A surface that mixes carboxylates with exposed nonpolar side chains poses two chemical problems: a binder must cover the greasy patches, and it must compensate any charged or polar group that it removes from water. The site considered here, on a DUF4936 domain-containing protein from Pseudomonadota, is such a surface, and the binder is a 126-residue nanobody. All structures, and all judgments of whether a substitution strengthens, weakens or maintains binding, are computed rather than measured.

Target sequence: MLHYYIYYRVHSDDPETEQLIRGMQVRLGCRSGQYGNLVKRRDDPLTWMEIYEHVSDSATFEQQLARAVAEFDVEMFINGSRVTECFSGELAPTAHCRA

Starting nanobody: EVQLVESGGGVVQPGGSLRLSCAASGFSNISDIMYWYRQAAGIERELIASISSRGRTYYVDSVKGRFTISRDNSENTMYLQMNSLRAEDTGLYYCAKRREEGFRITPSFGDDIDVWGQGTLVTVSS

Computed backbone of the complex, before any changes:
């Protein structure tokens, strides 16, 4: 399984930018089943991260993500590039200790 | 190679209007996303407006309602209509072309601007 962590700086931490990026994620989710999450860096509210976990078909997902990003003009709101890091492995809960 | 050429700068009184143009030369078209930046003396360039090929626009708060960005893809040209000009609008105005990138895995931030224009000077003074 692959997990994508995509972060960047936005020009402004405002509702218009957030609604646009979340709308892009909804469109991606409807097409691909990968809805993702959006979080902001604790000590830098202009640095945002999109998170897409449990991707099995990387080629299809990457194509659909690029399509959604272009269709929503997401990069128009970003100062700099979208930085993508992709990790492999299982995101399983850590085993709980037993009473 | 691709060059961006701004024109239309000049001297105007406060409250006046100017229309800037940005023409792409060479064999390249203006890209999906284009920007206007401005630079006042002693300050770093700041984004003021952007436009996509789909017609989506973005303005910083200081110019909202006064400036209008537009594009004519058939003429490979972008425009900035500046109305109700103020002294603080004085500066060098640059158009910029966003770098067109496909999906790629990148471990660090990269430069998002492919080409800068040389700038056109706008002076708002009484």

Residues are numbered sequentially along each chain, not by an antibody convention. In the starting model, the nanobody's CDR1 and CDR2 loops meet target Asp73, Glu75, Met76 and Phe77, while CDR3 follows the target from Gly80 to Thr84. Each design is compared with the parent sequence, meaning the best one so far.

## Design 1: Gly102Arg and Ser108Leu

Together, Gly102Arg and Ser108Leu in CDR3 are predicted to impair binding. Position 102 has no lasting target contact before or after, and position 108 gives up a marginal one with target Val83. Hydrogen bonds from binder Arg98, Thr106 and Gly110 to target Ile78, Thr84 and Ser81, respectively, disappear. This suggests a shifted loop, although neither substitution can be blamed individually.

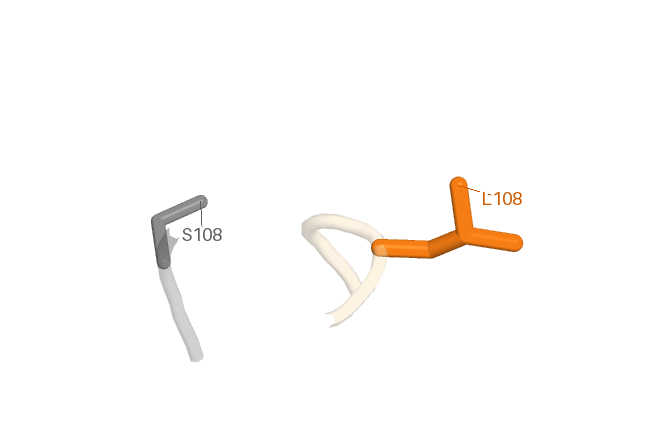
Ser108Leu is shown with the old binder superposed on the new pose, the old side chain gray and the new orange; target residues, blue in close-ups, are too distant to appear here. Here and below, any dashes link polar atoms that lie close in one sampled model; some don't hold up in repeat predictions, and the text doesn't count them.

## Design 2: Arg104Pro

Arg104Pro, in CDR3, is predicted to be severely damaging. The arginine only grazes target Thr84, yet the variant cannot be placed reliably on the target. So small a contact does not explain the result; proline, which restricts the backbone and lacks an amide hydrogen, may distort the loop.

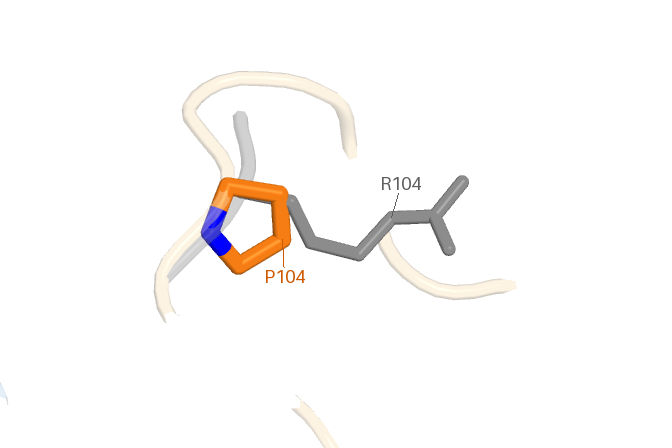
Arg104Pro is shown, with no target residue near enough to draw.

## Design 3: Ser50Phe

The CDR2 substitution Ser50Phe is expected to hurt binding greatly. Serine lies just within reach of target Met76, whereas phenylalanine leaves the model without a dependable binding mode. A nonpolar group should suit this neighbour, so the rigid bulk of the ring may be the difficulty.

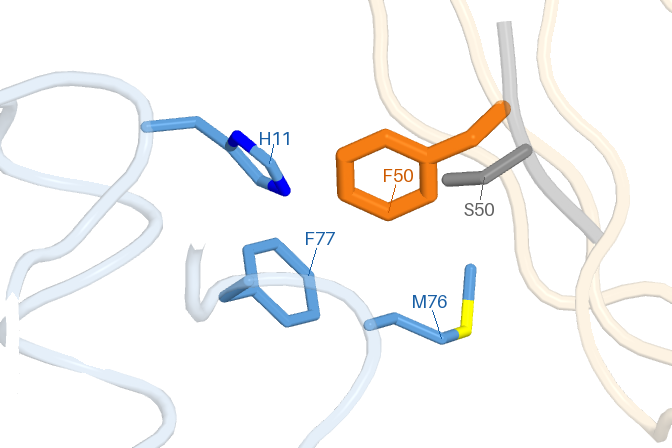
Ser50Phe is shown beside target His11, Met76 and Phe77.

## Design 4: Gly110Ser

Gly110Ser in CDR3 is predicted to be tolerated, leaving binding about the same. Glycine already hydrogen-bonds to target Ser81 through its backbone, and serine adds further bonds to that residue. These may merely replace bonds to water. The substitution is not carried forward.

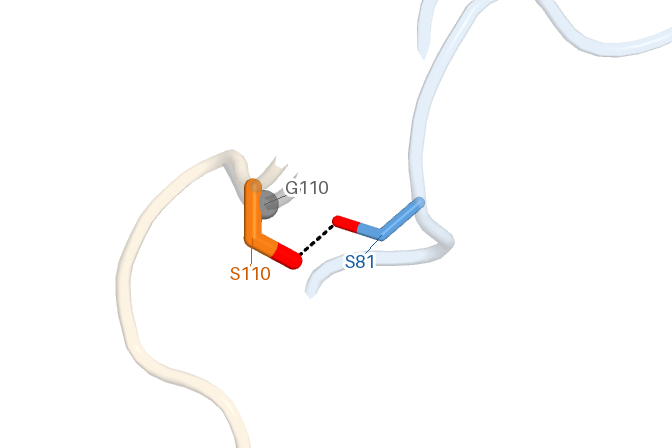
Gly110Ser is shown with target Ser81.

## Design 5: Arg104Pro and Ser108Leu

Combining Arg104Pro with Ser108Leu is predicted to impair binding severely. The original residues lightly touch target Thr84 and Val83, respectively, and the variant yields no trustworthy complex. The result resembles that of proline alone, with no sign of rescue by leucine.

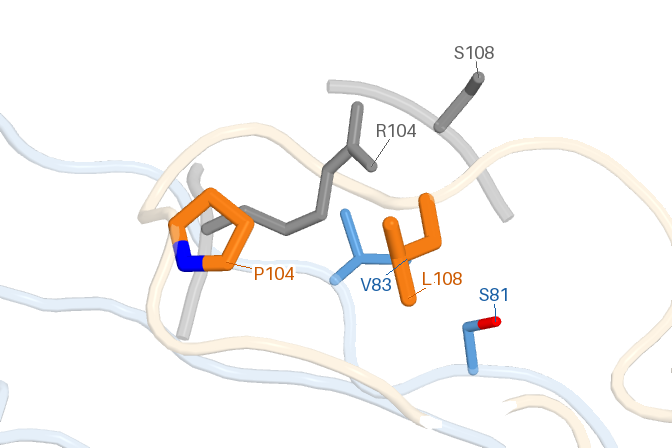
Ser108Leu and Arg104Pro are shown with target Ser81 and Val83, the variant superposed on the earlier design's pose.

## Design 6: Ser50Met and Arg104Pro

Ser50Met paired with Arg104Pro is expected to hurt binding. Binder Met50 rests against target Met76 and Phe77, extending the serine's slight contact, while Pro104 has no stable partner. Binder Lys64 gains a salt bridge to target Glu16, but those from binder Arg54 to target Asp73 and binder Arg98 to target Glu75 are lost. The penalty is milder than with proline alone, suggesting that methionine partly compensates.

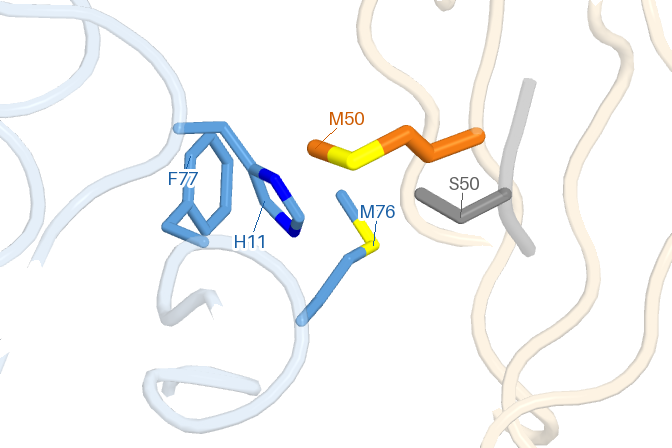
Ser50Met is shown with target His11, Met76 and Phe77.

## Design 7: Ser52His and Asp111Asn

Ser52His in CDR2 and Asp111Asn in CDR3 are jointly predicted to be highly damaging. Binder Ser52 sits against target Asp73 and hydrogen-bonds to it, whereas binder Asp111 only brushes target Ser81. The variant has no reliable docked arrangement. An imidazole may not fit where the small hydroxyl does, but the two effects are not separated.

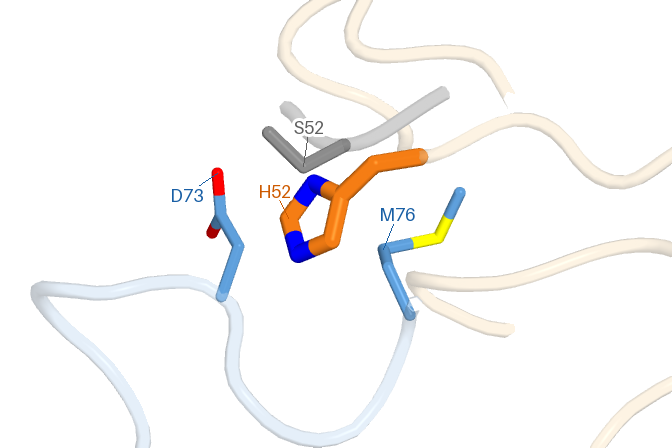
Ser52His is shown near target Asp73 and Met76.

## Design 8: Ser50Met and Thr57Ile

The CDR2 pair Ser50Met and Thr57Ile is predicted to improve binding. Where serine scarcely reaches target Met76, methionine lies against His11, Met76 and Phe77; position 57 remains at the margin of target Glu16 and Met76. Binder Tyr35 and Arg56 gain hydrogen bonds to the backbones of target Met76 and Phe72, respectively, and binder Tyr58 meets target Glu16. Binder Arg98 loses its salt bridge, and Phe103 its contact with target Tyr4.

A flexible methionine plausibly fills space that phenylalanine cannot, although isoleucine may also contribute. Both substitutions enter the parent sequence.

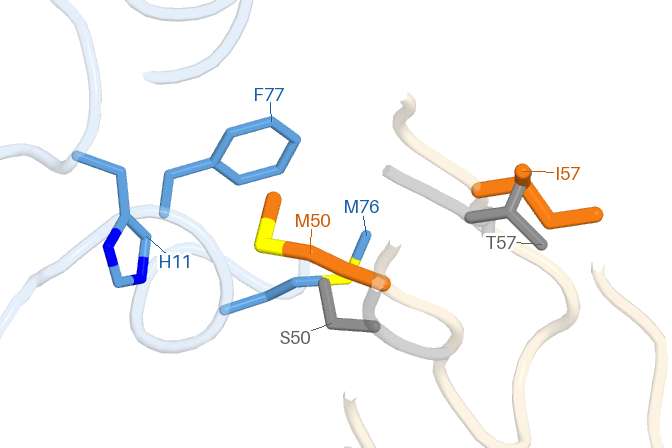
Ser50Met and Thr57Ile are shown with target His11, Met76 and Phe77.

## Design 9: Arg54Thr

Arg54Thr in CDR2 is expected to hurt binding badly. Arginine forms a salt bridge with target Asp73 and a hydrogen bond to the backbone of target Ala70. Threonine offers only a hydrogen bond to Asp73, and binder Arg56 no longer packs against that aspartate. Both charge and reach appear to matter here.

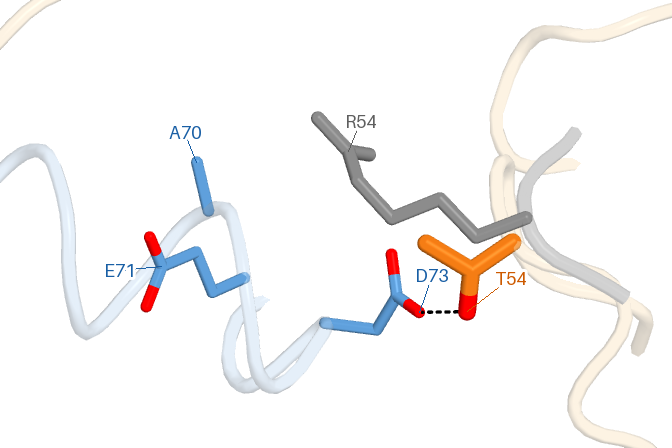
Arg54Thr is shown with target Ala70, Glu71 and Asp73.

## Design 10: Phe109Pro and Asp112Ala

In CDR3, Phe109Pro with Asp112Ala is predicted to be advantageous. Proline gives up the phenylalanine's contacts with target Tyr7 and Val83, while alanine stays against target Gly80 without the aspartate's hydrogen bond to its backbone. These losses do not explain the gain. A stiffer loop or less negative charge near an acidic surface might, but neither is tested separately. The pair joins the parent sequence.

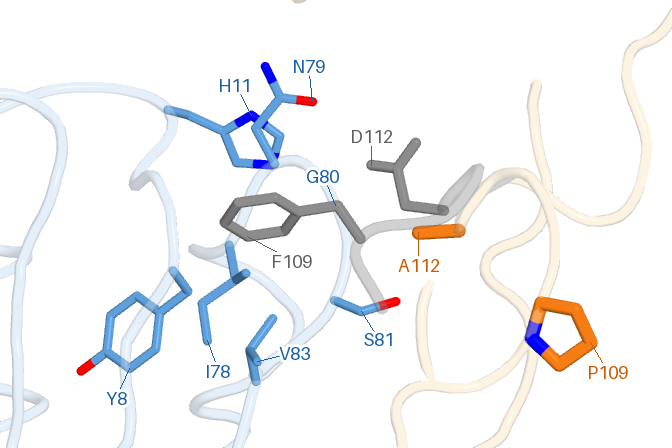
Asp112Ala and Phe109Pro are shown among target residues including Tyr8, Gly80, Ser81 and Val83.

## Design 11: Arg98Leu and Ser108Thr

Arg98Leu with Ser108Thr, both in CDR3, is predicted to impair binding greatly. Binder Arg98 lies against target Glu75 and hydrogen-bonds to the target backbone at Glu75, Ile78 and Gly80, whereas binder Ser108 hardly meets target Ser81. No convincing complex emerges for the variant. Leucine's inability to donate those bonds is the likelier cause, though threonine cannot be excluded.

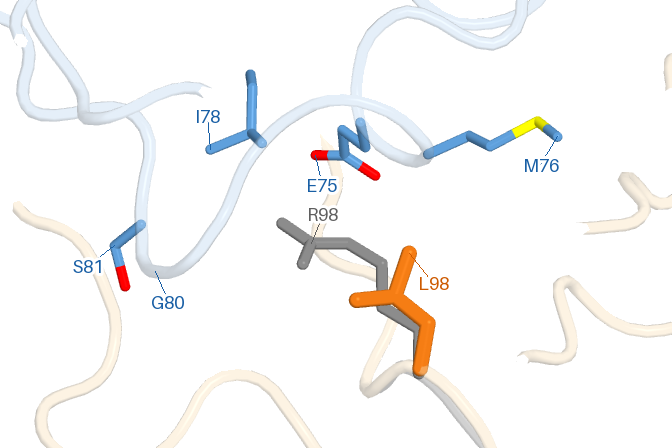
Arg98Leu is shown with target Glu75, Met76, Ile78, Gly80 and Ser81.

## Design 12: Arg56Leu and Ile57Leu

The adjacent CDR2 substitutions Arg56Leu and Ile57Leu are predicted to be very damaging. Binder Leu56 still touches target Asp73, Met76 and Phe77, but lacks the arginine's salt bridge to Asp73, hydrogen bond to the Phe72 backbone and contact with Leu20. Position 57 loses only faint contacts, so the missing arginine probably matters more.

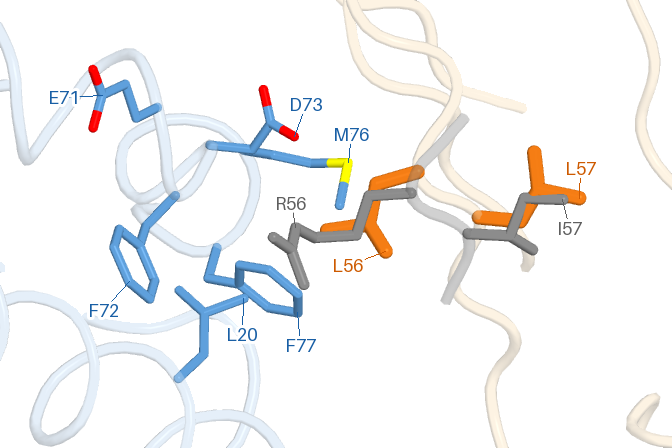
Arg56Leu and Ile57Leu are shown with target residues including Leu20, Phe72, Asp73, Met76 and Phe77.

## Design 13: Tyr35Met

Tyr35Met in CDR1 is expected to hurt binding severely. Tyrosine hydrogen-bonds to the backbone of target Met76, whereas methionine makes no persistent contact. Binder Met50, Arg56 and Tyr58 also lose interactions with target Phe77, Phe72 and Asp14, respectively, and gains along CDR3 do not compensate. The tyrosine may therefore help seat CDR2 as well.

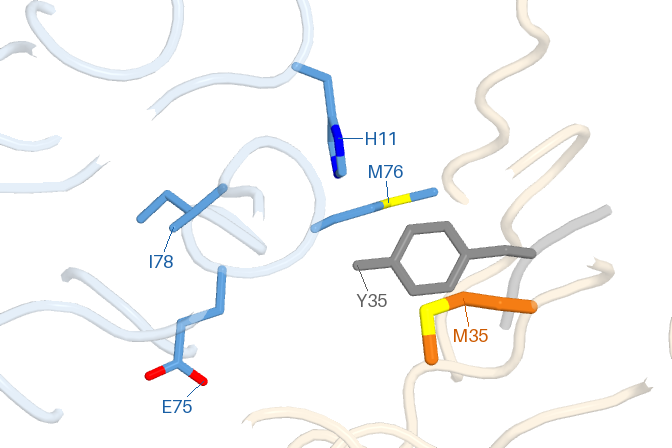
Tyr35Met is shown with target His11, Glu75, Met76 and Ile78.

## Design 14: Arg56Val

A large impairment of binding is predicted for Arg56Val. Of the arginine's polar and nonpolar contacts, valine keeps only that with target Met76. This single substitution isolates position 56 and, taken with the leucine variant, suggests that it needs both a long aliphatic stem and a charged, hydrogen-bonding tip.

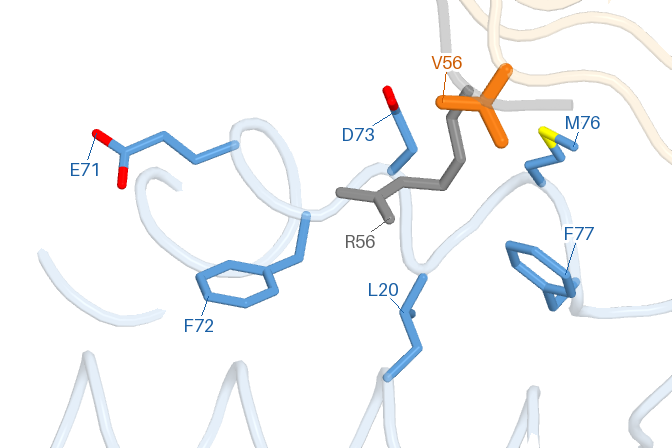
Arg56Val is shown with target Leu20, Glu71, Phe72, Asp73, Met76 and Phe77.

## Design 15: Tyr58Arg

Tyr58Arg in CDR2 is predicted to be damaging. Tyrosine hydrogen-bonds to target Asp14 and lies across Asp14, Glu16 and Phe77. Arginine still touches the latter two, forms salt bridges with both acids and hydrogen-bonds to target Thr17. These apparently favorable contacts do not account for the outcome; perhaps the ion pairs fail to repay the cost of desolvating and ordering a flexible side chain.

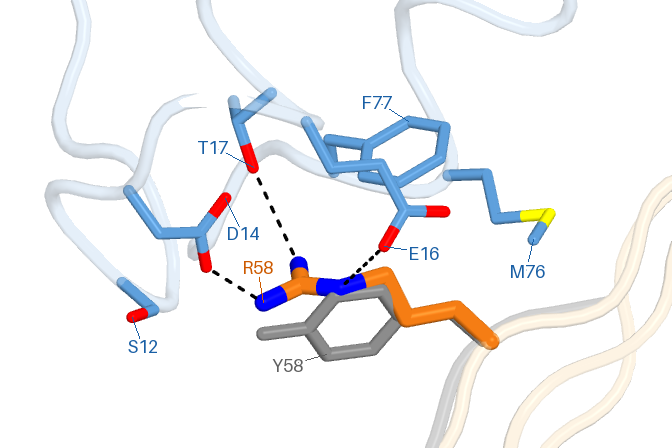
Tyr58Arg is shown with target residues including Asp14, Glu16, Thr17 and Phe77.

## Design 16: Ile33Ala and Ile105Ala

Ile33Ala in CDR1 with Ile105Ala in CDR3 is expected to hurt binding greatly. Binder Ile33 rests on target Glu75 and Met76, while binder Ile105 skims target Glu62, Thr84 and Cys86. With both shortened, the nanobody's placement becomes uncertain. Lost nonpolar surface is a plausible cause, but it cannot be assigned to either position.

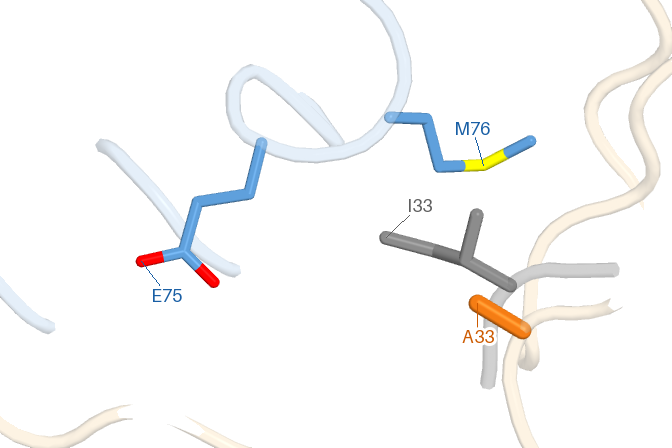
Ile33Ala is shown beside target Glu75 and Met76.

## Design 17: Ser108Leu

On its own, Ser108Leu is expected to help binding, and it enters the parent sequence. Leucine, like serine, only grazes target Ser81, but binder Arg99 gains a hydrogen bond to that residue, suggesting an indirect effect on CDR3 shape. Designs 1 and 5 carry this leucine with other substitutions and on an earlier parent sequence, either of which could explain their different outcomes.

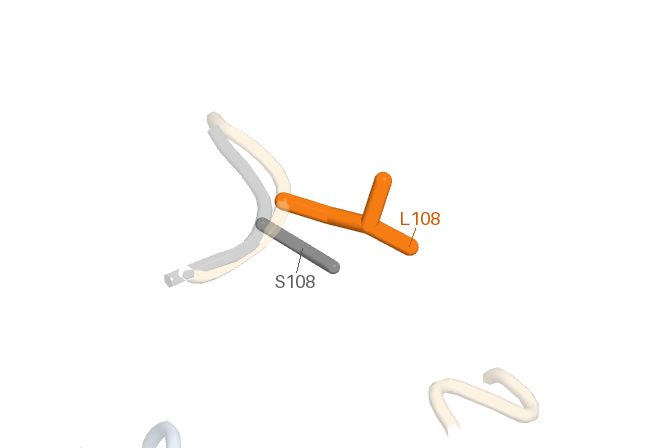
Ser108Leu is shown, with no target residue within drawing range.

## Design 18: Arg104Pro

On the updated parent sequence, Arg104Pro is predicted to impair binding severely and is not retained. A slight contact with target Thr84 gives way to one with Glu62, and binder Ile105 loses its packing against Thr84. Every design with Pro104 fares worse than its parent sequence, consistent with an unsuitable backbone constraint.

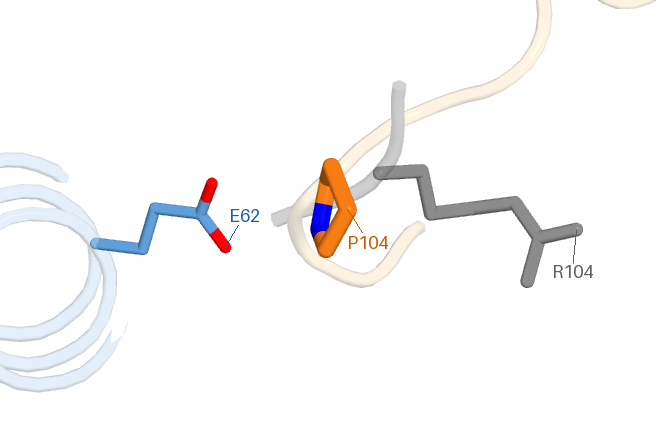
Arg104Pro is shown with target Glu62.

## The resulting interface

Design 17 is the best overall. It carries Ser50Met, Thr57Ile, Ser108Leu, Phe109Pro and Asp112Ala, has a confidently modelled interface, and is predicted to bind far better than the starting nanobody.

Final sequence: EVQLVESGGGVVQPGGSLRLSCAASGFSNISDIMYWYRQAAGIERELIAMISSRGRIYYVDSVKGRFTISRDNSENTMYLQMNSLRAEDTGLYYCAKRREEGFRITPLPGDAIDVWGQGTLVTVSS

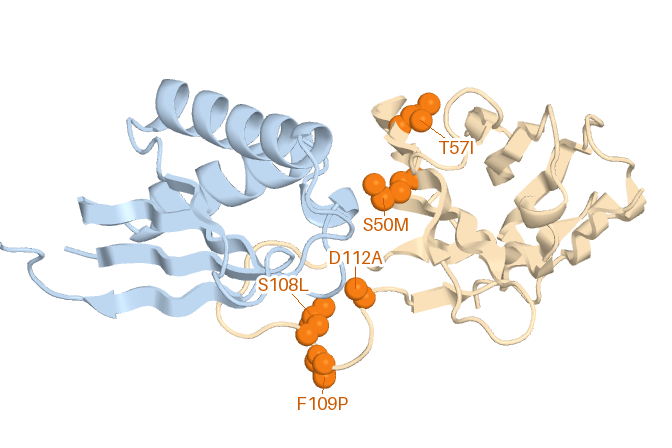
The final complex is shown with the target pale blue, the binder pale orange and the side chains that differ from the start as orange spheres.

The predictions favor a binder that surrounds target Asp73 with arginines at positions 54 and 56 and, less certainly, a small hydroxyl at 52. Around target Met76 and Phe77, they favor flexible nonpolar bulk at binder position 50 and tyrosines at 35 and 58. Paired substitutions also point to keeping binder Ile33 for packing and Arg98 for hydrogen bonds to the target backbone. Binder Phe103 and Ile105 cover the region around target Thr84, though neither is tested alone.

Elsewhere in CDR3, the predictions favor Leu108 and the combination of Pro109 and Ala112, possibly for their effects on the loop itself. They disfavor proline at 104, phenylalanine at 50, methionine at 35, shorter neutral replacements for the CDR2 arginines, and trading Tyr58 for arginine, even though that trade adds salt bridges.